Mutating a minibinder against an insect DNA helicase

The target is an ATP-dependent DNA helicase from Neoptera, possibly a single domain of it.

Target sequence: MELLATLENGVPMMTAEQRSVYDRVCESFQNNLGTIWFLDAPVGTGKTFLDKLILAYVRNHRKIARAVASSGIAATLLPVGKTAHTMLKIPIDLDRTESPTCSISRNSDKAKVLRECNLIIWDECMMAHRKGVEAVDRTLRDIRQNDRLMGGITVLFCGDFRQTLPVYTMGNPS

Starting binder: MPIKFIGFLEKELKELIKILDEGSEEDVKEAFKKIIKEKFGEEDVASISEYLANFFIEVLKALRRR

Predicted structure:
Amino acid sequence: MELLATLENGVPMMTAEQRSVYDRVCESFQNNLGTIWFLDAPVGTGKTFLDKLILAYVRNHRKIARAVASSGIAATLLPVGKTAHTMLKIPIDLDRTESPTCSISRNSDKAKVLRECNLIIWDECMMAHRKGVEAVDRTLRDIRQNDRLMGGITVLFCGDFRQTLPVYTMGNPS
Amino acid sequence: MPIKFIGFLEKELKELIKILDEGSEEDVKEAFKKIIKEKFGEEDVASISEYLANFFIEVLKALRRR
Repeated sequence: MELLATLENGVPMMTAEQRSVYDRVCESFQNNLGTIWFLDAPVGTGKTFLDKLILAYVRNHRKIARAVASSGIAATLLPVGKTAHTMLKIPIDLDRTESPTCSISRNSDKAKVLRECNLIIWDECMMAHRKGVEAVDRTLRDIRQNDRLMGGITVLFCGDFRQTLPVYTMGNPS
Repeated sequence: MPIKFIGFLEKELKELIKILDEGSEEDVKEAFKKIIKEKFGEEDVASISEYLANFFIEVLKALRRR
């Protein structure tokens, strides 16, 4: 009910560019076209608006989707959003752990949700620690009892990947 | 600046991980761009930033098993 209203109000408000991307994401979800997805969205292009509508779309199709972000500020912008650390129980001392795992009990409600989850949206993903992503992957495979990448959950990595070209030549003295 | 959506099948990711293990990061970037060209077209390849490619390699490193 609330999800359908979100879609009915939001989808018509998209720009042509936003709508094209939204349609491709929805088609890819419907057709199981990937395990790792990227949404490259520069500042001012409506990334949060798109993420909200993608979440609503998946949930309106009676599938489980969760949103996380690498920072607390970004997490507050998403519906029921949490930091990746909070939602996924990523350990703090990643650099000193050879085989990091998340602190999620197999009997917990969180593990039950992750077994049934179809999509995780991970915003501001460029700020994520590689070993944090490794911990999530290892834990999801363990909870879901398979060897599939991310335990078979589709992960949509969102960020602005275009603003950072700090080095023009190899001769840069910095 | 256009918004871009790019997705990979598990089979493609596993092949890229194998290339990472047996070759170089440059070999992975070349294979990554080839997959995108085949699935989404030359225009999508041209929009791939070096930072997206580098992040993708870090994701592959996180997903590989040792």

All structures and binding effects described here are computed predictions, not experimental findings.

Round 1 makes p.Pro2Glu and p.Ile6Gly in the binder. Pro2, in the opening loop, forms a backbone hydrogen bond to target Arg162, while Ile6, in the first strand, pairs backbone to backbone with target Phe38. The modelled interface deteriorates. Gly6 keeps the pairing, but Glu2 only grazes the target and loses the hydrogen bond. Glycine favors strands poorly, so either mutation could be responsible. The starting design remains the parent, the best so far, on which the next round builds.

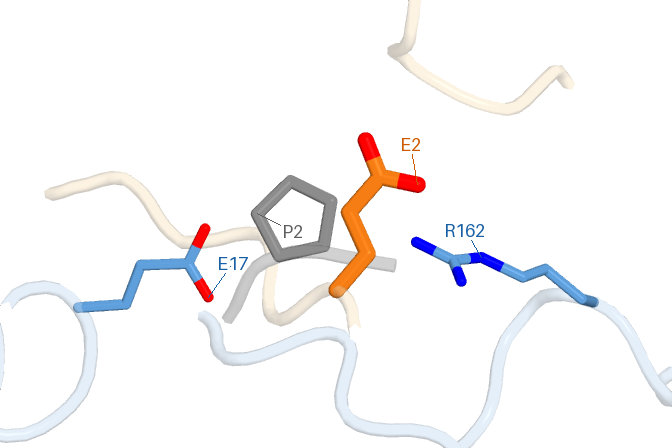
The p.Pro2Glu site near target Glu17 and Arg162, with the old side chain in gray, the new one in orange and target residues in blue. Only one of the repeated predictions is pictured each time, with dashes for its possible hydrogen bonds; the text counts only contacts that most of the models share.

Round 2 combines p.Lys4Arg and p.Glu10Tyr. Lys4 pairs through its backbone with target Asp40. Glu10, in the first helix, forms a salt bridge with target Arg148 and a hydrogen bond to the backbone of target Leu149. This pair is expected to reduce affinity and is dropped. Arg4 brings its positive charge near target Arg162, while Tyr10 trades both polar links for a hydrogen bond to target Asp147. Charge repulsion or a poorly fitting ring may be the cost.

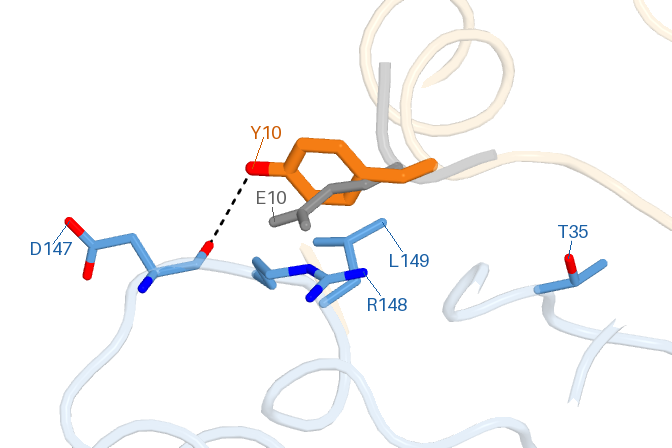
The p.Glu10Tyr mutation beside target Asp147, Arg148 and Leu149.

Round 3 changes neighboring strand residues with p.Phe5Ala and p.Ile6Tyr. Phe5 lies against target Arg24, Val25, Ser28, Trp37 and Leu156, and Ile6 pairs with target Phe38. The modelled interface improves, and this design becomes the parent. Ala5 rests against target Val21, Trp37 and Leu39 and keeps the backbone hydrogen bond to target Arg24, while Tyr6 preserves the pairing. Shedding the ring at position 5 may let the strand settle more comfortably, though the mutations are not tested separately.

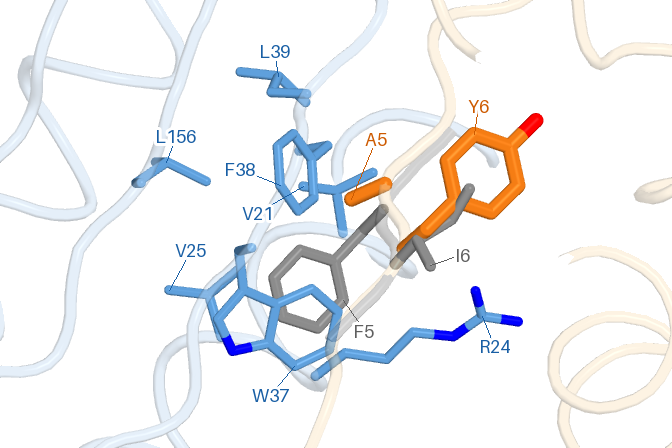
The p.Phe5Ala and p.Ile6Tyr mutations among target Val21, Arg24, Trp37, Phe38 and Leu39.

Round 4 turns to the binder's last helix with p.Tyr51Phe and p.Leu63Trp. Tyr51 touches target Phe161, and Leu63 sits against target Asp137, Leu149 and Met150. Predicted affinity is essentially unchanged, so the parent stays. Phe51 shifts to target Gln163, Pro166 and Tyr168, and Trp63 extends its reach to target Ile36 and Phe157. There seems to be room for a larger side chain at 63, but no evident reward for it.

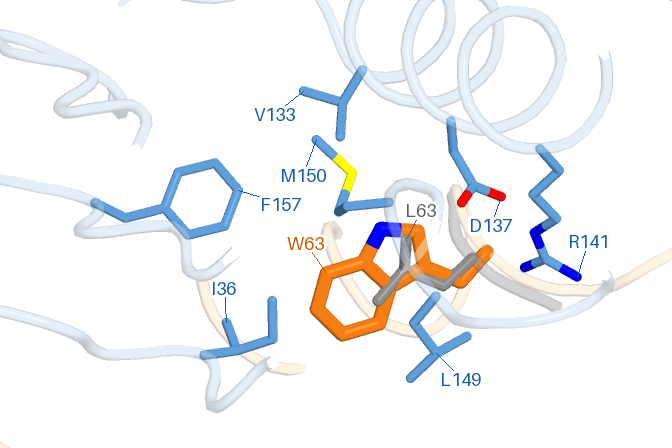
The p.Leu63Trp mutation with target Ile36, Asp137, Leu149, Met150 and Phe157.

Round 5 brings p.Met1Pro and p.Phe56Val. Met1 leans on target Pro42 and Arg162, and Phe56, in the last helix, meets target Phe38. Together the mutations are expected to enhance affinity, and both pass into the new parent. Pro1 and Val56 touch the same partners as their predecessors, so the contacts do not explain the gain. A stiffer chain end or less crowding around target Phe38 is possible.

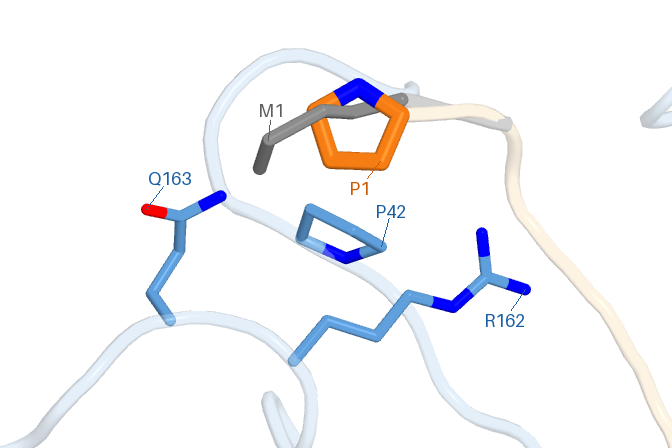
The p.Met1Pro mutation next to target Pro42 and Arg162.

In round 6, p.Glu10Asp shortens the acid that bridges to target Arg148, and p.Ile17Leu replaces a first-helix residue with no steady target contact. The modelled interface holds level, and neither is kept. Asp10 loses the salt bridge but retains the hydrogen bond to the backbone of target Leu149, which Leu17 now touches. That hydrogen bond may matter more than the salt bridge.

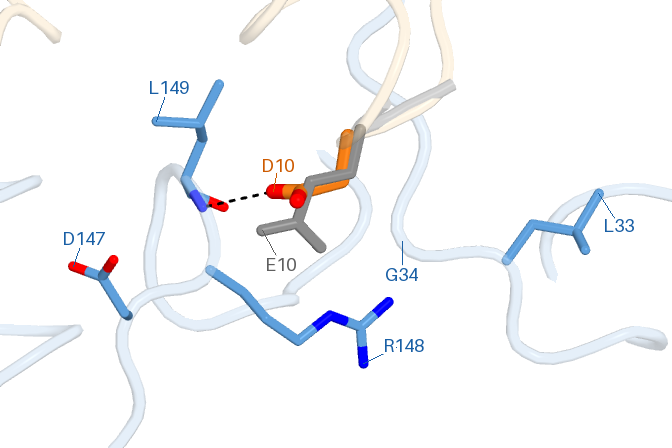
The p.Glu10Asp mutation near target Arg148 and Leu149.

Round 7 pairs p.Lys4Glu with p.Phe40Asn. Lys4 bonds through its backbone to target Asp40, and binder Phe40, in the second helix, rests on target Arg24. Expected affinity hardly moves, and the parent stands. Glu4 keeps the pairing despite its reversed charge, as befits a contact made by the backbone. Asn40 only brushes target Arg24, and binder Asp44 loses its salt bridge to that arginine, suggesting that neither link is essential.

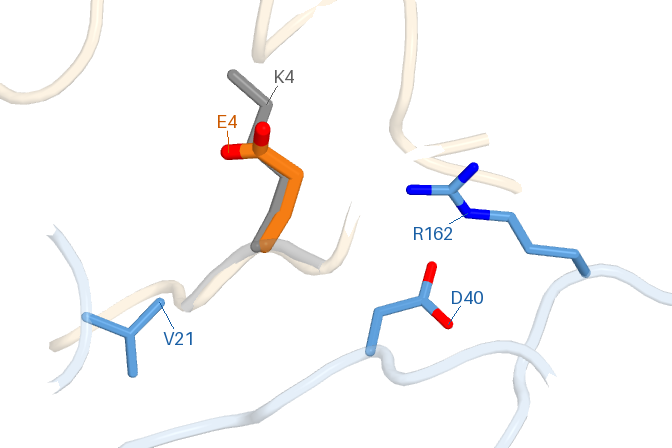
The p.Lys4Glu mutation beside target Asp40 and Arg162.

Round 8 tries p.Pro2Gly with p.Lys4Arg. Pro2 touches target Glu17 and hydrogen bonds to target Arg162, while Lys4 pairs with target Asp40. The modelled interface neither improves nor deteriorates, so the parent is retained. Gly2 preserves the backbone hydrogen bond that Glu2 lost. Arg4 again approaches target Arg162, this time with no net penalty, which makes Tyr10 the likelier source of the loss in round 2.

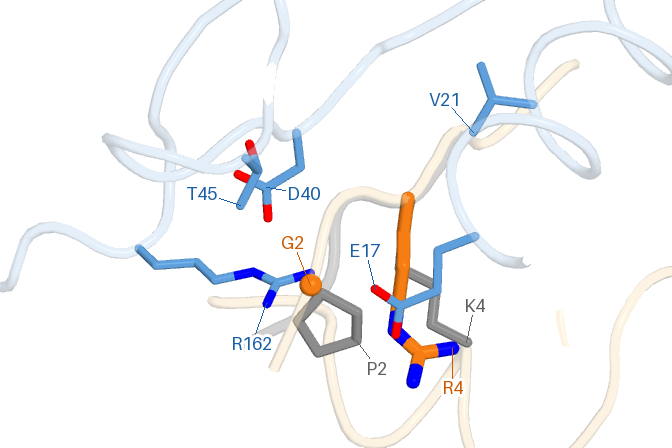
The p.Lys4Arg and p.Pro2Gly mutations with target Glu17, Asp40 and Arg162.

Round 9 makes p.Tyr6Ile and p.Ile17Val. Tyr6 pairs with target Phe38, and Ile17 has no lasting partner on the target. Predicted affinity stays about the same, as does the parent. Ile6 keeps the pairing and adds packing against target Phe38, while Val17 stays clear. Since restoring isoleucine costs little, Ala5 probably supplied more of the gain in round 3.

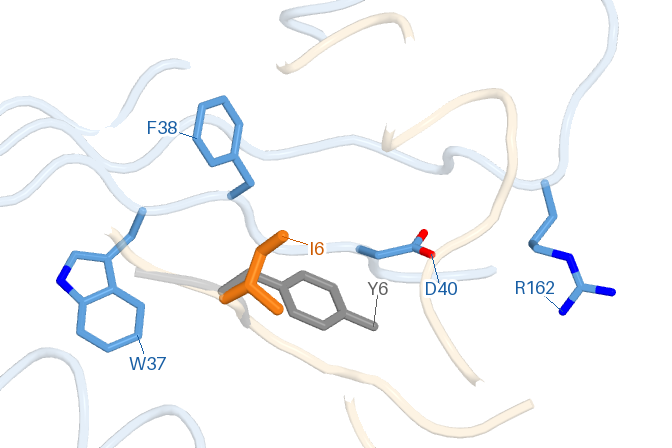
The p.Tyr6Ile mutation near target Trp37 and Phe38.

Round 10 introduces p.Ile3Asn and p.Tyr51Phe. Ile3, just before the strand, nestles against target Glu17, Gln18, Leu39 and Ala41, and Tyr51 now contacts target Met126, Phe161 and Leu165. The modelled interface deteriorates, and the pair is discarded. Asn3 exchanges its packing for a hydrogen bond to target Thr45, and Phe51 touches only target Gln163. Phe51 was tolerated in round 4, so the loss of hydrophobic packing at position 3 is the more likely cause.

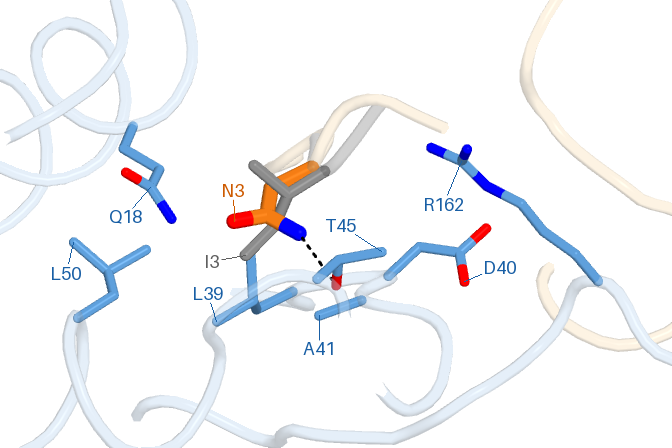
The p.Ile3Asn mutation among target Gln18, Leu39, Ala41 and Thr45.

Round 11 alters the strand with p.Ala5Ile and p.Phe8Met. Ala5 faces target Val21, Trp37 and Leu39, while Phe8 pairs with target Ile36 and lies against target Phe38. No appreciable change in affinity is expected, and the parent carries on. Both replacements keep those partners, although the backbone hydrogen bond from position 5 to target Arg24 disappears. Both sites appear to accept a medium-sized nonpolar side chain.

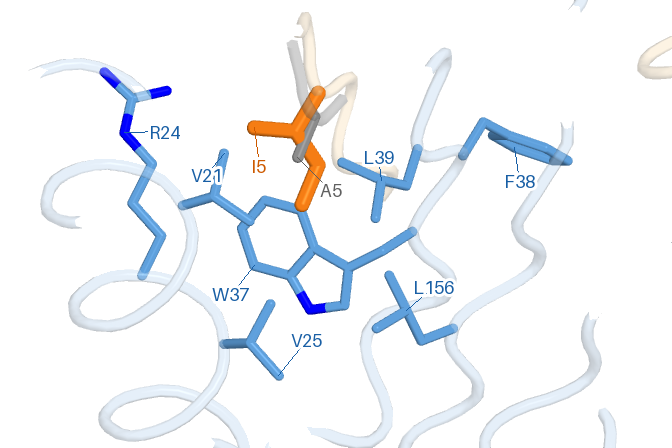
The p.Ala5Ile mutation facing target Val21, Arg24, Trp37 and Leu39.

Round 12 applies p.Phe8Trp and p.Leu52Phe. Phe8 contacts target Ile36 and Phe38, and Leu52, in the last helix, touches target Phe161. These mutations are expected to reduce affinity and are left behind. Trp8 retains its contacts, Phe52 reaches target Phe38 as well, and binder Asp44 loses its salt bridge. The contacts offer no clear explanation, though two enlarged side chains may crowd target Phe38.

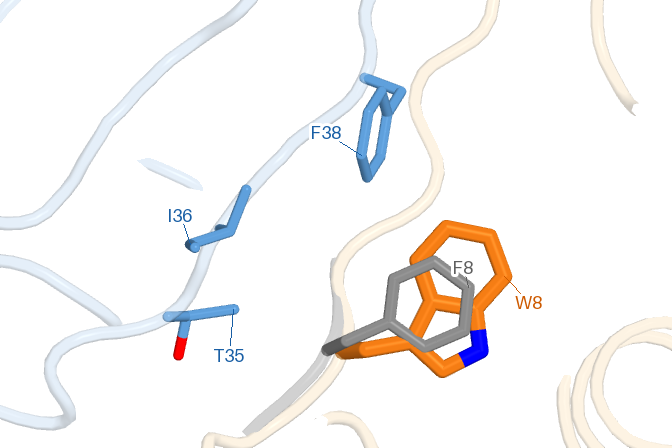
The p.Phe8Trp mutation beside target Ile36 and Phe38.

Round 13 combines p.Glu10Asp with p.Tyr51Glu. Glu10 engages target Arg148 and Leu149, and Tyr51 lies on target Met126, Phe161 and Leu165. The modelled interface is about as good as before, leaving the parent in place. Asp10 again keeps the hydrogen bond without the salt bridge. Glu51 still touches target Phe161 and hydrogen bonds to target Gln163, so this position does not seem to need a ring.

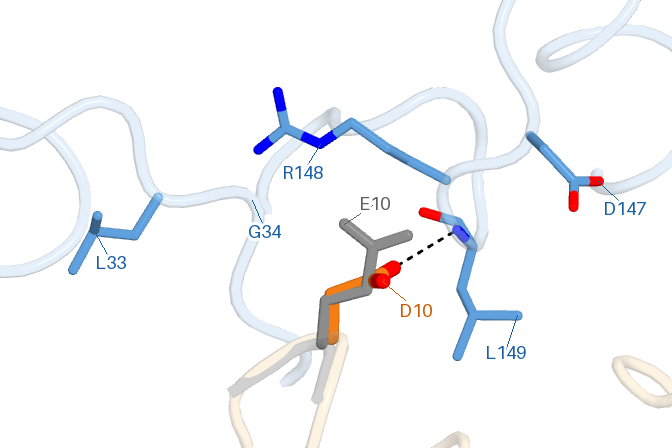
The p.Glu10Asp mutation with target Asp147, Arg148 and Leu149.

In round 14, p.Ile17Phe changes a residue that sits clear of the target, and p.Tyr51Met replaces the ring against target Met126, Phe161 and Leu165. Predicted affinity is much the same, and neither is adopted. Phe17 reaches target Leu149 as binder Leu63 loses touch with it, perhaps an even trade. Met51 contacts only target Phe161, another sign that position 51 is permissive.

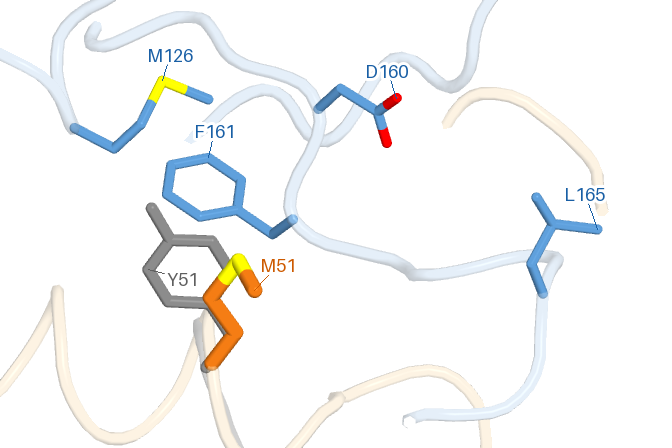
The p.Tyr51Met mutation near target Met126, Phe161 and Leu165.

Round 15 tests p.Gly7Ile and p.Glu10Trp. Gly7, in the strand, only skims target Thr35, Ile36 and Trp37, while Glu10 makes its polar links to target Arg148 and Leu149. The modelled interface deteriorates, so the parent is kept. Ile7 presses on target Arg24, Thr35 and Trp37. Trp10 spreads across the nearby loops and hydrogen bonds to target Gly34 instead. Like Tyr10, it gives up both the negative charge and the bond to target Leu149, a plausible cause, although Ile7 may also crowd the strand.

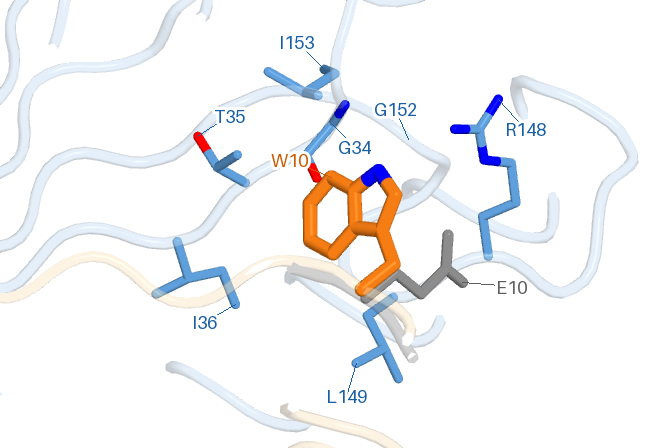
The p.Glu10Trp mutation among target Gly34, Thr35, Arg148 and Leu149.

Round 16 makes p.Tyr6Arg and p.Phe40Lys. Tyr6 pairs with target Phe38, and binder Phe40 rests on target Arg24. Affinity is expected to fall, and the mutations are set aside. Arg6 keeps the pairing, but Lys40 has no steady contact and binder Asp44 loses its salt bridge. Similar losses were tolerated with Asn40, so the added positive charges, near target Arg24 and Arg162, may be the trouble.

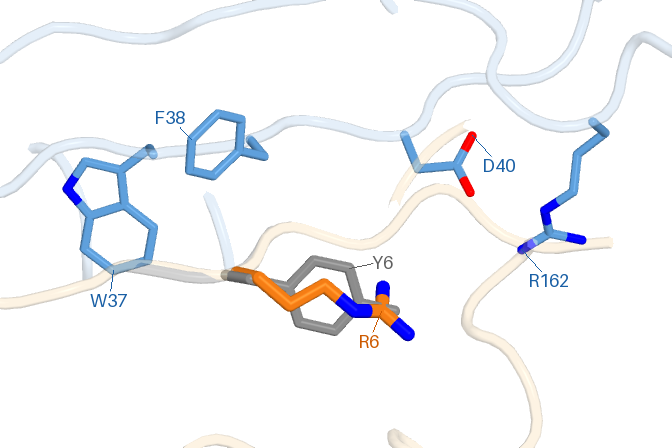
The p.Tyr6Arg mutation with target Phe38, Asp40 and Arg162.

Round 17 combines p.Ser49Trp and p.Leu63Trp. Ser49, in a loop, hydrogen bonds to the backbone of target Phe161, and Leu63 sits against target Asp137, Leu149 and Met150. The modelled interface shows no real change, and the parent remains. Trp49 finds no stable partner, while Trp63 again adds target Ile36 and Phe157. Either the effects cancel or neither matters much.

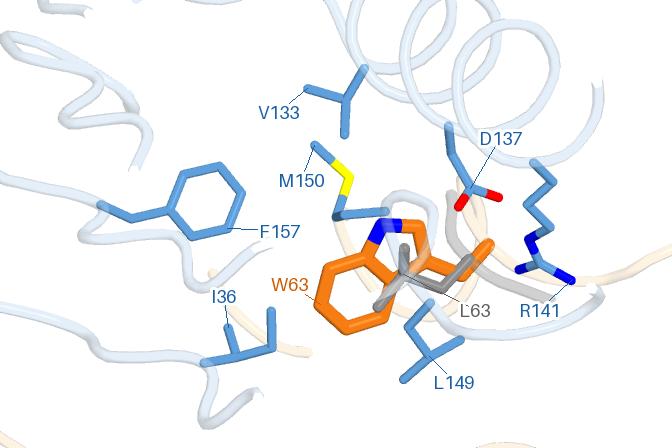
The p.Leu63Trp mutation beside target Ile36, Arg141, Leu149 and Phe157.

The best design overall is the parent from round 5, carrying p.Met1Pro, p.Phe5Ala, p.Ile6Tyr and p.Phe56Val. Its interface is confidently predicted and is expected to give higher affinity than the starting design's.

Final binder: PPIKAYGFLEKELKELIKILDEGSEEDVKEAFKKIIKEKFGEEDVASISEYLANFVIEVLKALRRR

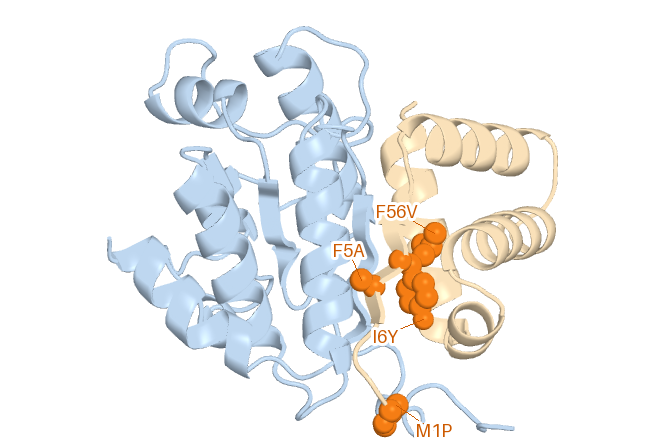
The final complex, with the target in pale blue, the binder in pale orange and side chains that differ from the start as orange spheres.

The predictions favor a binder whose strand pairs through positions 4, 6 and 8 with target Asp40, Phe38 and Ile36. Position 4 accepts either charge, 5 suits alanine or isoleucine, 6 tyrosine or isoleucine, and 8 phenylalanine or methionine. Ahead of the strand, they favor a hydrophobic residue at 3 and a backbone at 2 that bonds to target Arg162. Position 10 does best with an acid that reaches the backbone of target Leu149.

The last helix supplies a nonpolar face, with binder Leu52, Phe55, Val56, Val59 and Leu63 covering target Phe38, Phe157, Phe161 and Leu149, although 55 and 59 are never varied. Valine at 56 is favored together with proline at 1, while positions 17 and 51 are forgiving. Judging from paired mutations, the predictions argue against aromatic residues at 10, asparagine at 3, glutamate at 2 with glycine at 6, positive charges at 6 and 40 together, and enlarging both 8 and 52.